# Editing a Nanobody Against a Bacteroidota Four Helix Bundle Protein

Lys98 stands out on this target. It is a positive charge on a helix lined with glutamates, with Glu94 and Glu97 just before it and Glu105 further along. Between the charges lie greasy patches: Ile101 and Ile102 on the same helix, and Leu14 on a neighboring one, close to Glu10, Gln13 and Asn17. A binder here has to satisfy charge and cover oil at once.

The target is a four helix bundle protein from Bacteroidota, and the sequence shown may be one domain of it. The binder is a nanobody. Everything below is computed, not measured: the structures are predicted, and each verdict on binding is read from how good the predicted interface looks. Residues are numbered sequentially along each chain as shown.

Target sequence: MYTYNFEKLEIWQLSKNLTVMIYNTTKDFPDSEKFGITNQLRRAAVSIPTNIAEGVNKTSEKERSRYLQIAYGSSMEVISLLLISNELNYIYSEDLEKCRIIINEISNKINAYNRKLNTHSKS

Starting nanobody: EVQLVESGGGQVETGGSLRLSCQASGSISSILLMAWFRQRPGKEREFVATIFNLSGSITYGSSVKGRFTISRDNAKSTVYLQMNSLKPEDTAVYYCYALLINPESWGQGTQVTVSS

Here is the predicted structure of the unmutated complex.
Amino acid sequence: MYTYNFEKLEIWQLSKNLTVMIYNTTKDFPDSEKFGITNQLRRAAVSIPTNIAEGVNKTSEKERSRYLQIAYGSSMEVISLLLISNELNYIYSEDLEKCRIIINEISNKINAYNRKLNTHSKS
Amino acid sequence: EVQLVESGGGQVETGGSLRLSCQASGSISSILLMAWFRQRPGKEREFVATIFNLSGSITYGSSVKGRFTISRDNAKSTVYLQMNSLKPEDTAVYYCYALLINPESWGQGTQVTVSS
Repeated sequence: MYTYNFEKLEIWQLSKNLTVMIYNTTKDFPDSEKFGITNQLRRAAVSIPTNIAEGVNKTSEKERSRYLQIAYGSSMEVISLLLISNELNYIYSEDLEKCRIIINEISNKINAYNRKLNTHSKS
Repeated sequence: EVQLVESGGGQVETGGSLRLSCQASGSISSILLMAWFRQRPGKEREFVATIFNLSGSITYGSSVKGRFTISRDNAKSTVYLQMNSLKPEDTAVYYCYALLINPESWGQGTQVTVSS
């Protein structure tokens, strides 16, 4: 059985777990949010691991960085919507903090990668 | 599957110290991070500290930063929480938490009581 390279990446595993956590947490959101914040959270969450997986398959560091920046933006969208959800009492602080620590690690790793590219980028 | 067993809880006076241990067993290669959460009487369970398995990155909750230290011994599959300068507000059940490739695992909890 072939295991894709992205499956071995820690950052992909973290983002996959974050996505599952978001789907589980949003199950209890009000039905009125089904096409509102529930949909927005789930879409943004799924975007993180999918863009990481896509970027890993690129041969160019510039292309990889581009997909990682999309994943970074999606992770910021997720934390922003979770903070709003917490203020609306849709999500408990425990679940918010679980997601926050994962998002922080993901965003820090993407930022570290991009800083290295900026100092060493050339062809 | 991962089982988590906490130990080291107890009663201590204000300003004292305790060291909690959490030993992981089972499919420990699937652990992505280990963390401590605590539940104060009548409150939600709250984040205390975490350590990421591969990177070793550490984060603390704001109420414990500077007083608590998380560390690990990979040979024993054990994570520690050194709690210094304890306050009555630190009285809680402390839970070990692991995020796994397949969602999560929690320990049974250990009571820490800080007397005035």

In the starting model, the binder's framework residues Phe37, Glu44, Arg45, Phe47 and Trp106 cover the stretch from Tyr92 to Ile101. Arg45 forms a salt bridge with Glu94, and Glu104 in CDR3 forms one with Lys98. CDR1 and CDR2 reach toward Leu14, Ile101 and Glu105. Each variant below is compared with the working design, meaning the best one so far.

## L32F + L33F + L100A

Two edits fall in CDR1, at neighboring leucines, and the third is in CDR3. Together they are predicted to improve binding, and all three were carried forward. Leu32 had rested on the target's Gln13 and Leu14; Phe32 covered those and Glu10 as well. Phe33 stayed on Ile101, as Leu33 had, while Ala100, like the leucine before it, made only slight contact with Asn17. Nearby, the binder's Phe52 gained contact with Ile101, though Leu54 lost its hold on Glu10. The larger aromatic rings probably cover more of the greasy surface, but the three edits were not separated, so none can take the credit alone.

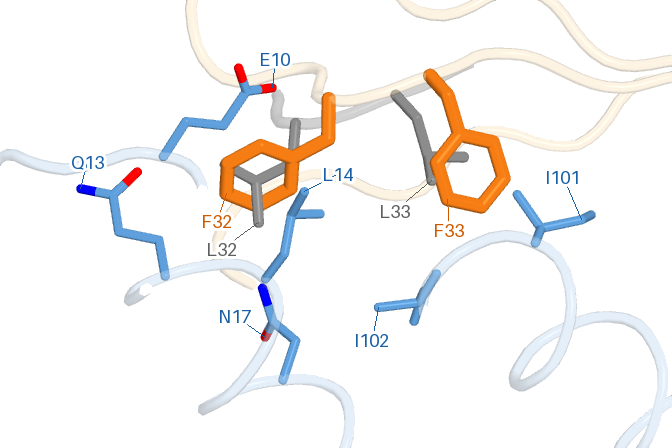
Close-up of L32F and L33F near the target's Gln13, Leu14 and Ile101, with old side chains in gray, new ones in orange and target residues in blue. Dashes in these pictures mark polar contacts in a single prediction; the text counts only contacts that most of the models share.

## F32P + Y97F

This variant changed Phe32 in CDR1 and Tyr97 in CDR3. It is predicted to impair binding severely, so the working design stayed as it was. Phe32 had spanned Glu10, Gln13 and Leu14; Pro32 kept only Leu14. Phe97 still lay against Lys98, as Tyr97 had. A few contacts appeared elsewhere, including Leu54 returning to Glu10, but they did not offset the damage. Proline is smaller than phenylalanine and has no aromatic ring, which may explain the lost coverage, though the share owed to Y97F is unknown.

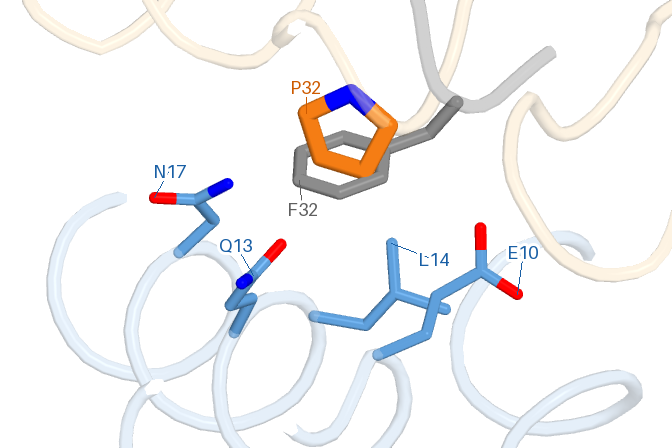
Close-up of F32P near the target's Glu10, Gln13 and Leu14.

## F33W + S55I + E104I

Here one edit fell in each CDR: Phe33 in CDR1, Ser55 in CDR2 and Glu104 in CDR3. Binding is predicted to be far worse, and none of the edits was kept. In the working design, Phe33 sat on Ile101, Ser55 hydrogen-bonded to Glu105, and Glu104 held Lys98 through a salt bridge. The model of the variant did not settle on a trustworthy placement, so there are no new contacts to read. Isoleucine can supply neither the hydrogen bond nor the charge, which likely hurt, but the trial cannot say which edit mattered most.

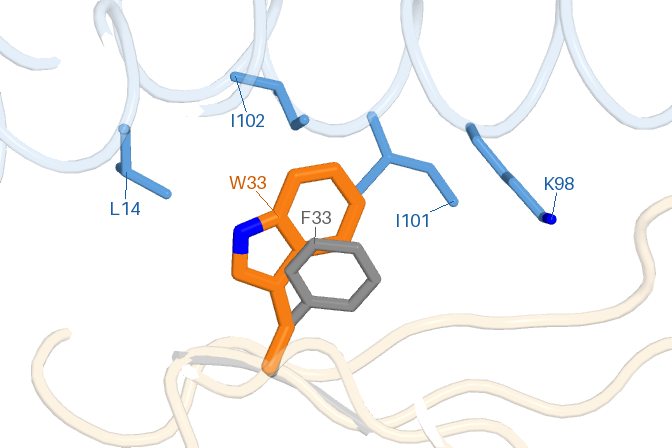
Close-up of F33W, laid onto the earlier design's pose, near the target's Lys98, Ile101 and Ile102.

## F32Y + S57Y + Y97W

These edits touched Phe32 in CDR1, Ser57 in CDR2 and Tyr97 in CDR3. The combination is predicted to impair binding by a wide margin, and the working design was unchanged. Tyr32 kept all of Phe32's contacts and added a hydrogen bond to Gln13. Trp97 stayed on Lys98. Ser57, however, had hydrogen-bonded to Glu105, and Tyr57 only grazed Asn104 and Asn108. The binder's Thr50 lost Ile101, and Phe52 lost both Leu14 and Ile101. The bulk of Tyr57 may have disturbed its CDR2 neighbors, though with three edits at once that remains a guess.

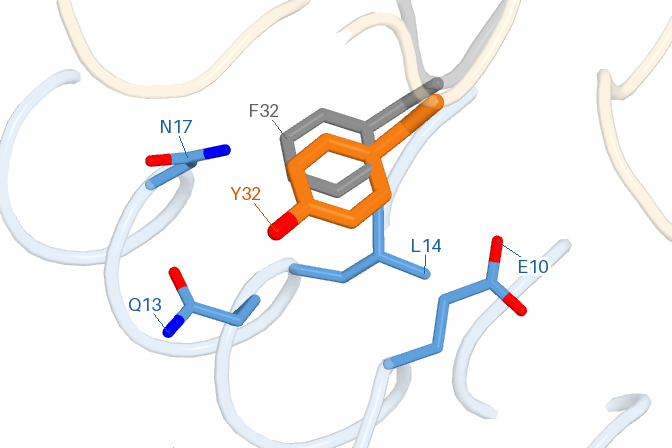
Close-up of F32Y near the target's Glu10, Gln13 and Leu14.

## F33W + T50M

This pair changed Phe33 in CDR1 and Thr50 in CDR2, both of which touched the target's Ile101 in the working design. The predicted effect is a large loss of binding, and neither edit was adopted. Once again the model gave no dependable placement for the variant, so its contacts cannot be compared. Both new side chains are bigger than the ones they replaced, and crowding around Ile101 is a plausible cause. F33W has now appeared in two failed combinations, which is suggestive, but it was never tested alone.

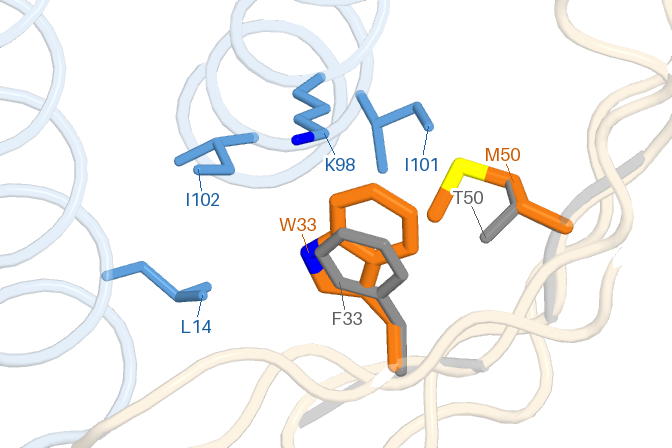
Close-up of F33W and T50M, laid onto the earlier design's pose, near the target's Leu14, Ile101 and Ile102.

## S57W

The single edit here replaced Ser57, in CDR2, with tryptophan. It is predicted to impair binding, and the serine stayed. Ser57 had made a hydrogen bond to the target's Glu105. Trp57 made only passing contact with Glu105 and Asn108, so a specific polar interaction was lost with little in return. A large, mostly greasy side chain seems a poor match for this polar spot.

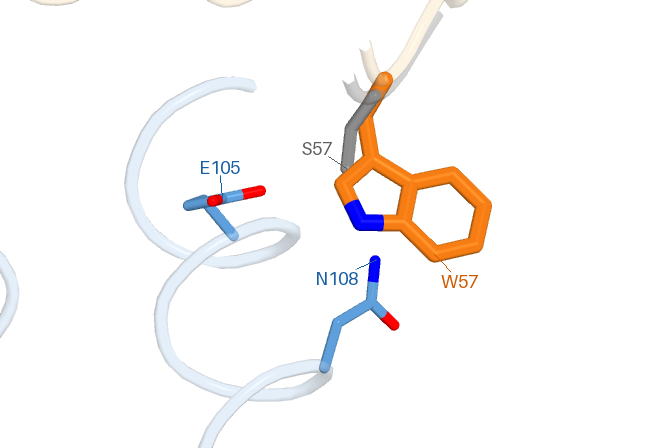
Close-up of S57W near the target's Glu105 and Asn108.

## S29D

This edit put an aspartate in place of Ser29, in CDR1. Predicted binding was about the same, and the edit was not carried forward. Neither Ser29 nor Asp29 made a steady contact with the target. The added negative charge was therefore probably too remote from the interface to matter much.

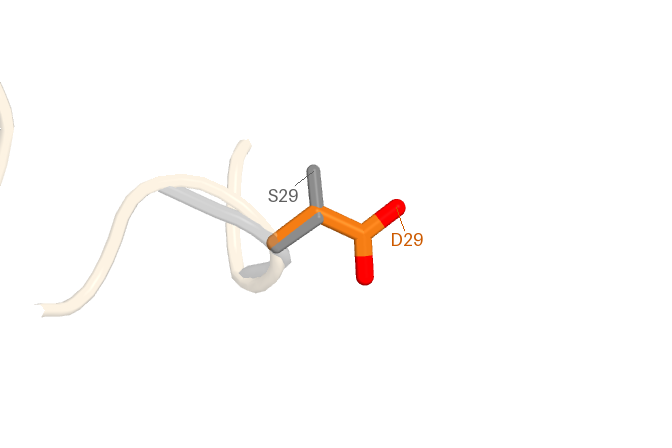
Close-up of S29D, with no target residue near enough to be drawn.

## S57Y

Ser57 in CDR2 was changed again, this time to tyrosine and with no other edit. The variant is predicted to impair binding, and the working design kept its serine. The hydrogen bond from Ser57 to Glu105 disappeared, and Tyr57 made only light contact with Asn104 and Asn108. The neighboring Ser55 lost its own hydrogen bond to Glu105 too. Tyrosine does carry a hydroxyl, so polarity alone was not enough; its size is the likelier problem, as it may have been for tryptophan.

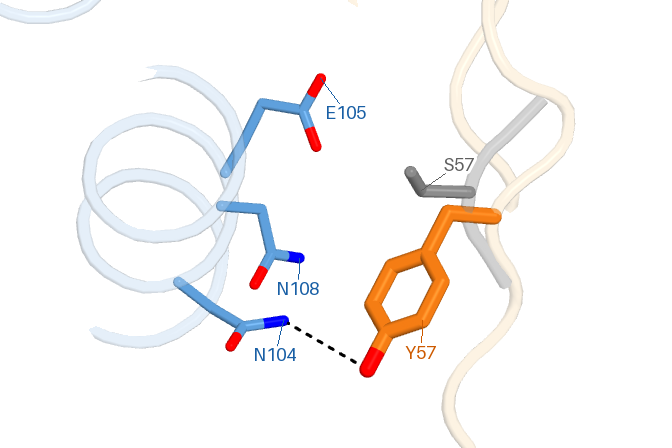
Close-up of S57Y near the target's Asn104, Glu105 and Asn108.

## I28V + L54R

One edit fell in CDR1, at Ile28, and the other in CDR2, at Leu54. The pair is predicted to improve binding, and both edits joined the working design. Residue 28 made no steady contact with the target before or after. Leu54 had only grazed Glu10, whereas Arg54 lay against it and formed a salt bridge. Pairing a positive side chain with that glutamate is the likely source of the gain, although I28V was not tested separately.

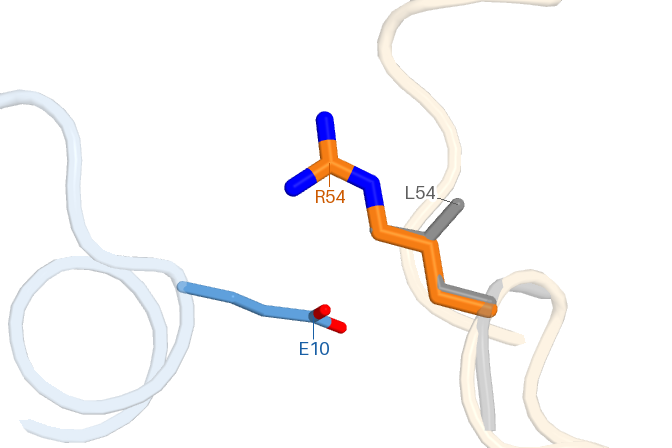
Close-up of L54R near the target's Glu10.

## F32Y

Phe32 in CDR1 became tyrosine once more, now as the only edit. Predicted binding was about the same, so phenylalanine stayed. Tyr32 kept the contacts with Glu10, Gln13 and Leu14 and gained a hydrogen bond to Gln13, while the binder's Phe37 lost its contact with Glu94. The two rings are similar in size, which fits the even result. It also suggests that F32Y was not the main problem in the earlier triple variant.

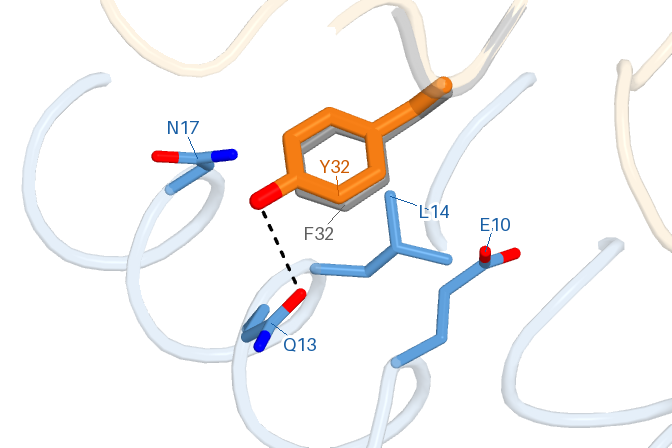
Close-up of F32Y near the target's Glu10, Gln13 and Leu14.

## F33Y + F52L

This variant changed two aromatic residues, Phe33 in CDR1 and Phe52 in CDR2. It is predicted to bind much less well, and both phenylalanines were retained. Tyr33 still rested on Ile101 and added a hydrogen bond to the backbone of Lys98. Phe52 had covered Leu14, Ile101 and Glu105, but Leu52 kept only Glu105. Ser55 also lost its hydrogen bond to Glu105. The smaller side chain at 52 probably left greasy surface uncovered, though the effect of F33Y cannot be separated out.

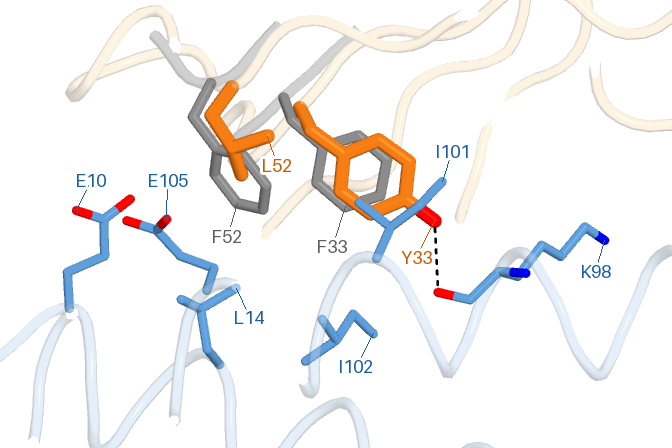
Close-up of F33Y and F52L near the target's Leu14, Ile101 and Glu105.

## S57Y + L99I

Here Ser57 in CDR2 was paired with Leu99 in CDR3. Predicted binding fell sharply, and the working design did not change. Tyr57 again gave up the hydrogen bond to Glu105, and Ser55 lost its own. Leu99 had rested on Ile102; Ile99 touched Asn17 instead. S57Y alone had cost less, so L99I may have added harm by trading a greasy partner for a polar one. That comparison is loose, because the earlier test used an earlier working design.

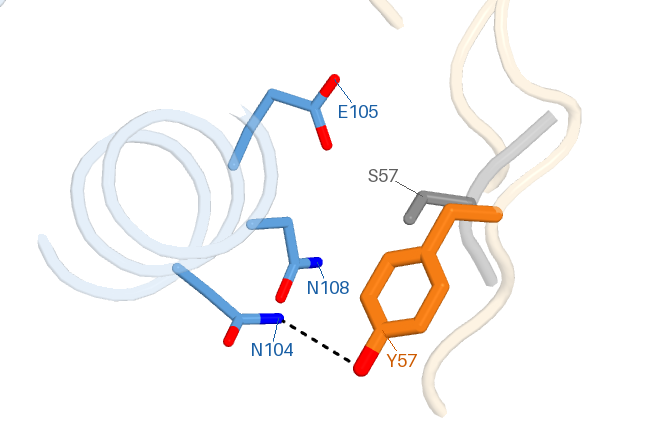
Close-up of S57Y near the target's Asn104, Glu105 and Asn108.

## F52E + Y97K + A100D

Three charged residues came in together, at Phe52 in CDR2 and at Tyr97 and Ala100 in CDR3. The variant is predicted to impair binding drastically, and none of the edits was kept. Phe52 had covered Leu14, Ile101 and Glu105, Tyr97 had rested on Lys98, and Ala100 had lightly met Asn17. The variant's placement was too uncertain to yield contacts. Like charges offer one likely reason, since the edits would set a glutamate near Glu105 and a lysine near Lys98, but the three effects cannot be divided.

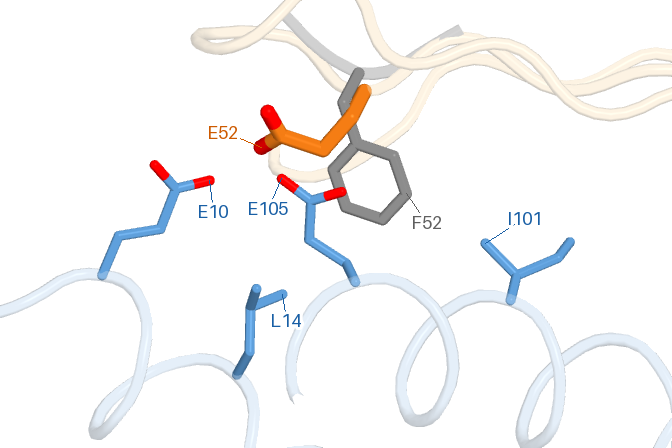
Close-up of F52E, laid onto the earlier design's pose, near the target's Leu14, Ile101 and Glu105.

## S55Y

Ser55, in CDR2, was replaced by tyrosine. The edit is predicted to impair binding, and serine remained. Ser55 had made a hydrogen bond to Glu105; Tyr55 lay on the target's Lys109 instead. The new contact evidently did not make up for the lost one in the model, perhaps because tyrosine is too large to take serine's place beside Glu105.

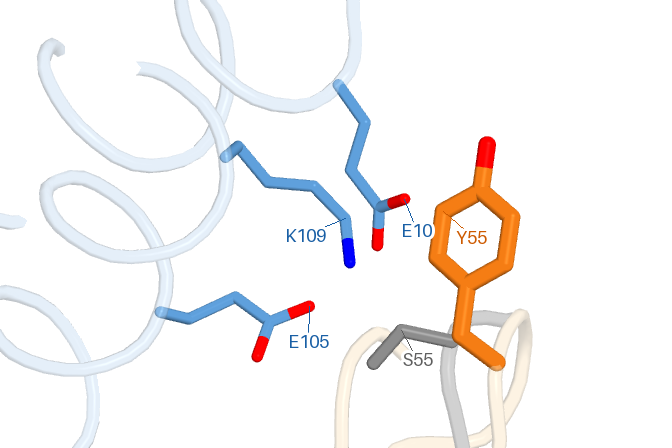
Close-up of S55Y near the target's Glu105 and Lys109.

## P103G

This edit swapped Pro103, in CDR3, for glycine. It is predicted to improve binding, and Gly103 entered the working design. Pro103 had no steady contact with the target, and Gly103 only skimmed Asn17. The clearer changes were nearby: the binder's Leu99 gained contact with Asn17, and the backbone of its Ile101 formed a hydrogen bond to Lys16. Glycine has almost no side chain to offer, so the benefit is probably indirect, and the contacts do not fully explain it.

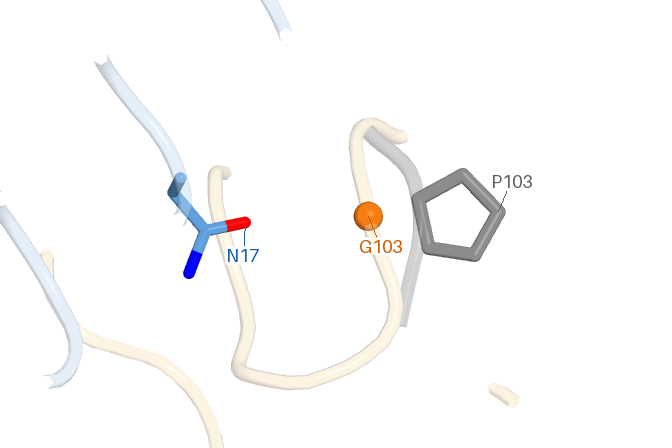
Close-up of P103G near the target's Asn17.

## F33I

Phe33 in CDR1 was changed to isoleucine, with nothing else altered. The predicted loss of binding is large, and phenylalanine was kept. Phe33 had covered both Ile101 and Ile102, while Ile33 kept only Ile101. Other contacts went too: Phe52 with Leu14, Ser57 with Glu105, and Trp106 with Lys98. Two contacts were gained, Phe37 with Lys98 and the backbone of Ala100 with Asn17, without rescuing the result. Isoleucine is greasy but smaller and not aromatic, so it probably fills this central spot less well.

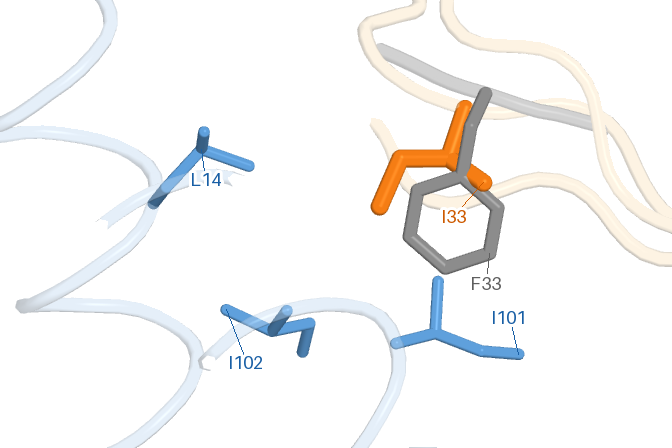
Close-up of F33I near the target's Ile101 and Ile102.

## R54H

The edit replaced Arg54, in CDR2, with histidine. Predicted binding was about the same, and arginine stayed. Arg54 had a salt bridge with Glu10, and His54 made a hydrogen bond to the same residue. Both side chains can offer a polar partner to the glutamate, which may be why the exchange cost so little.

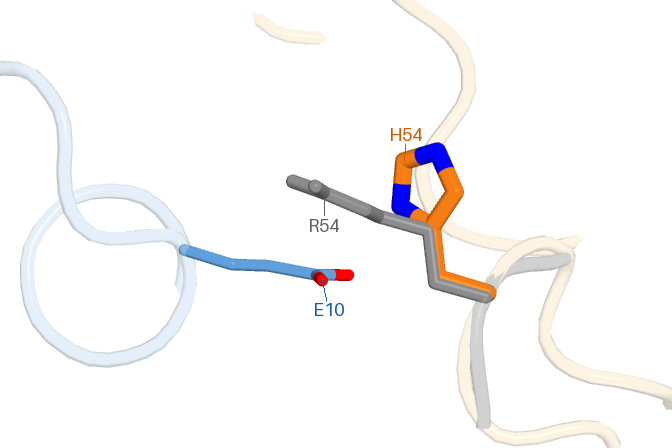
Close-up of R54H near the target's Glu10.

## The design that came out ahead

The best design is the one reached with P103G. It differs from the start by I28V, L32F, L33F, L54R, L100A and P103G, and it is predicted to bind far better than the starting nanobody.

Final nanobody: EVQLVESGGGQVETGGSLRLSCQASGSVSSIFFMAWFRQRPGKEREFVATIFNRSGSITYGSSVKGRFTISRDNAKSTVYLQMNSLKPEDTAVYYCYALAINGESWGQGTQVTVSS

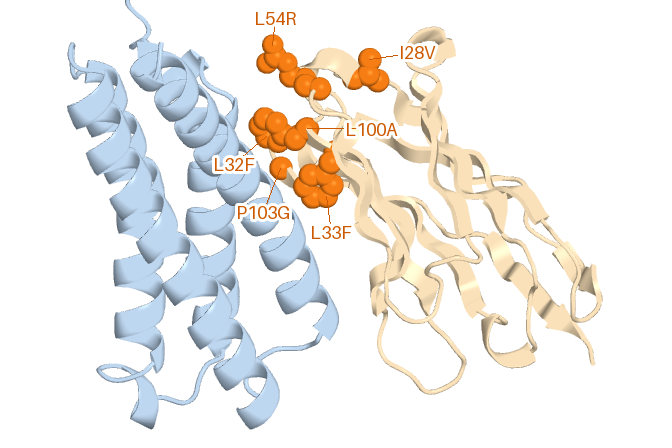
The whole final complex, with the target in pale blue, the binder in pale orange and the side chains that differ from the start shown as orange spheres.

## What this target wants from a binder

The predictions favor an aromatic core over the target's Leu14, Ile101 and Ile102. Position 33 looks most demanding: phenylalanine served well, and isoleucine alone was costly. Tryptophan and tyrosine there appeared only in poor combinations, so their own effects are unsettled. At position 32, phenylalanine and tyrosine were interchangeable. Phenylalanine at 52 seems worth keeping, though both of its replacements were tested alongside other edits.

Around that core, polar partners should match the target's charges. Position 54 suits a side chain that can engage Glu10, with arginine and histidine about equal. Positions 55 and 57 favor small, polar serines facing Glu105; tyrosine at either, or tryptophan at 57, was predicted to weaken binding on its own.

For Lys98, the final model uses Tyr97, Trp106 and a salt bridge from Glu104. Keeping them is sensible, but edits at 97 and 104 were never isolated, and Trp106 was never changed. The same caution covers the framework contacts of Phe37, Glu44, Arg45 and Phe47. In CDR3, glycine at 103 is favored over proline, and leucine at 99 is the safer choice.

The things to avoid are bulk beside Glu105, a smaller side chain at position 33 and, more tentatively, charges that face their own kind.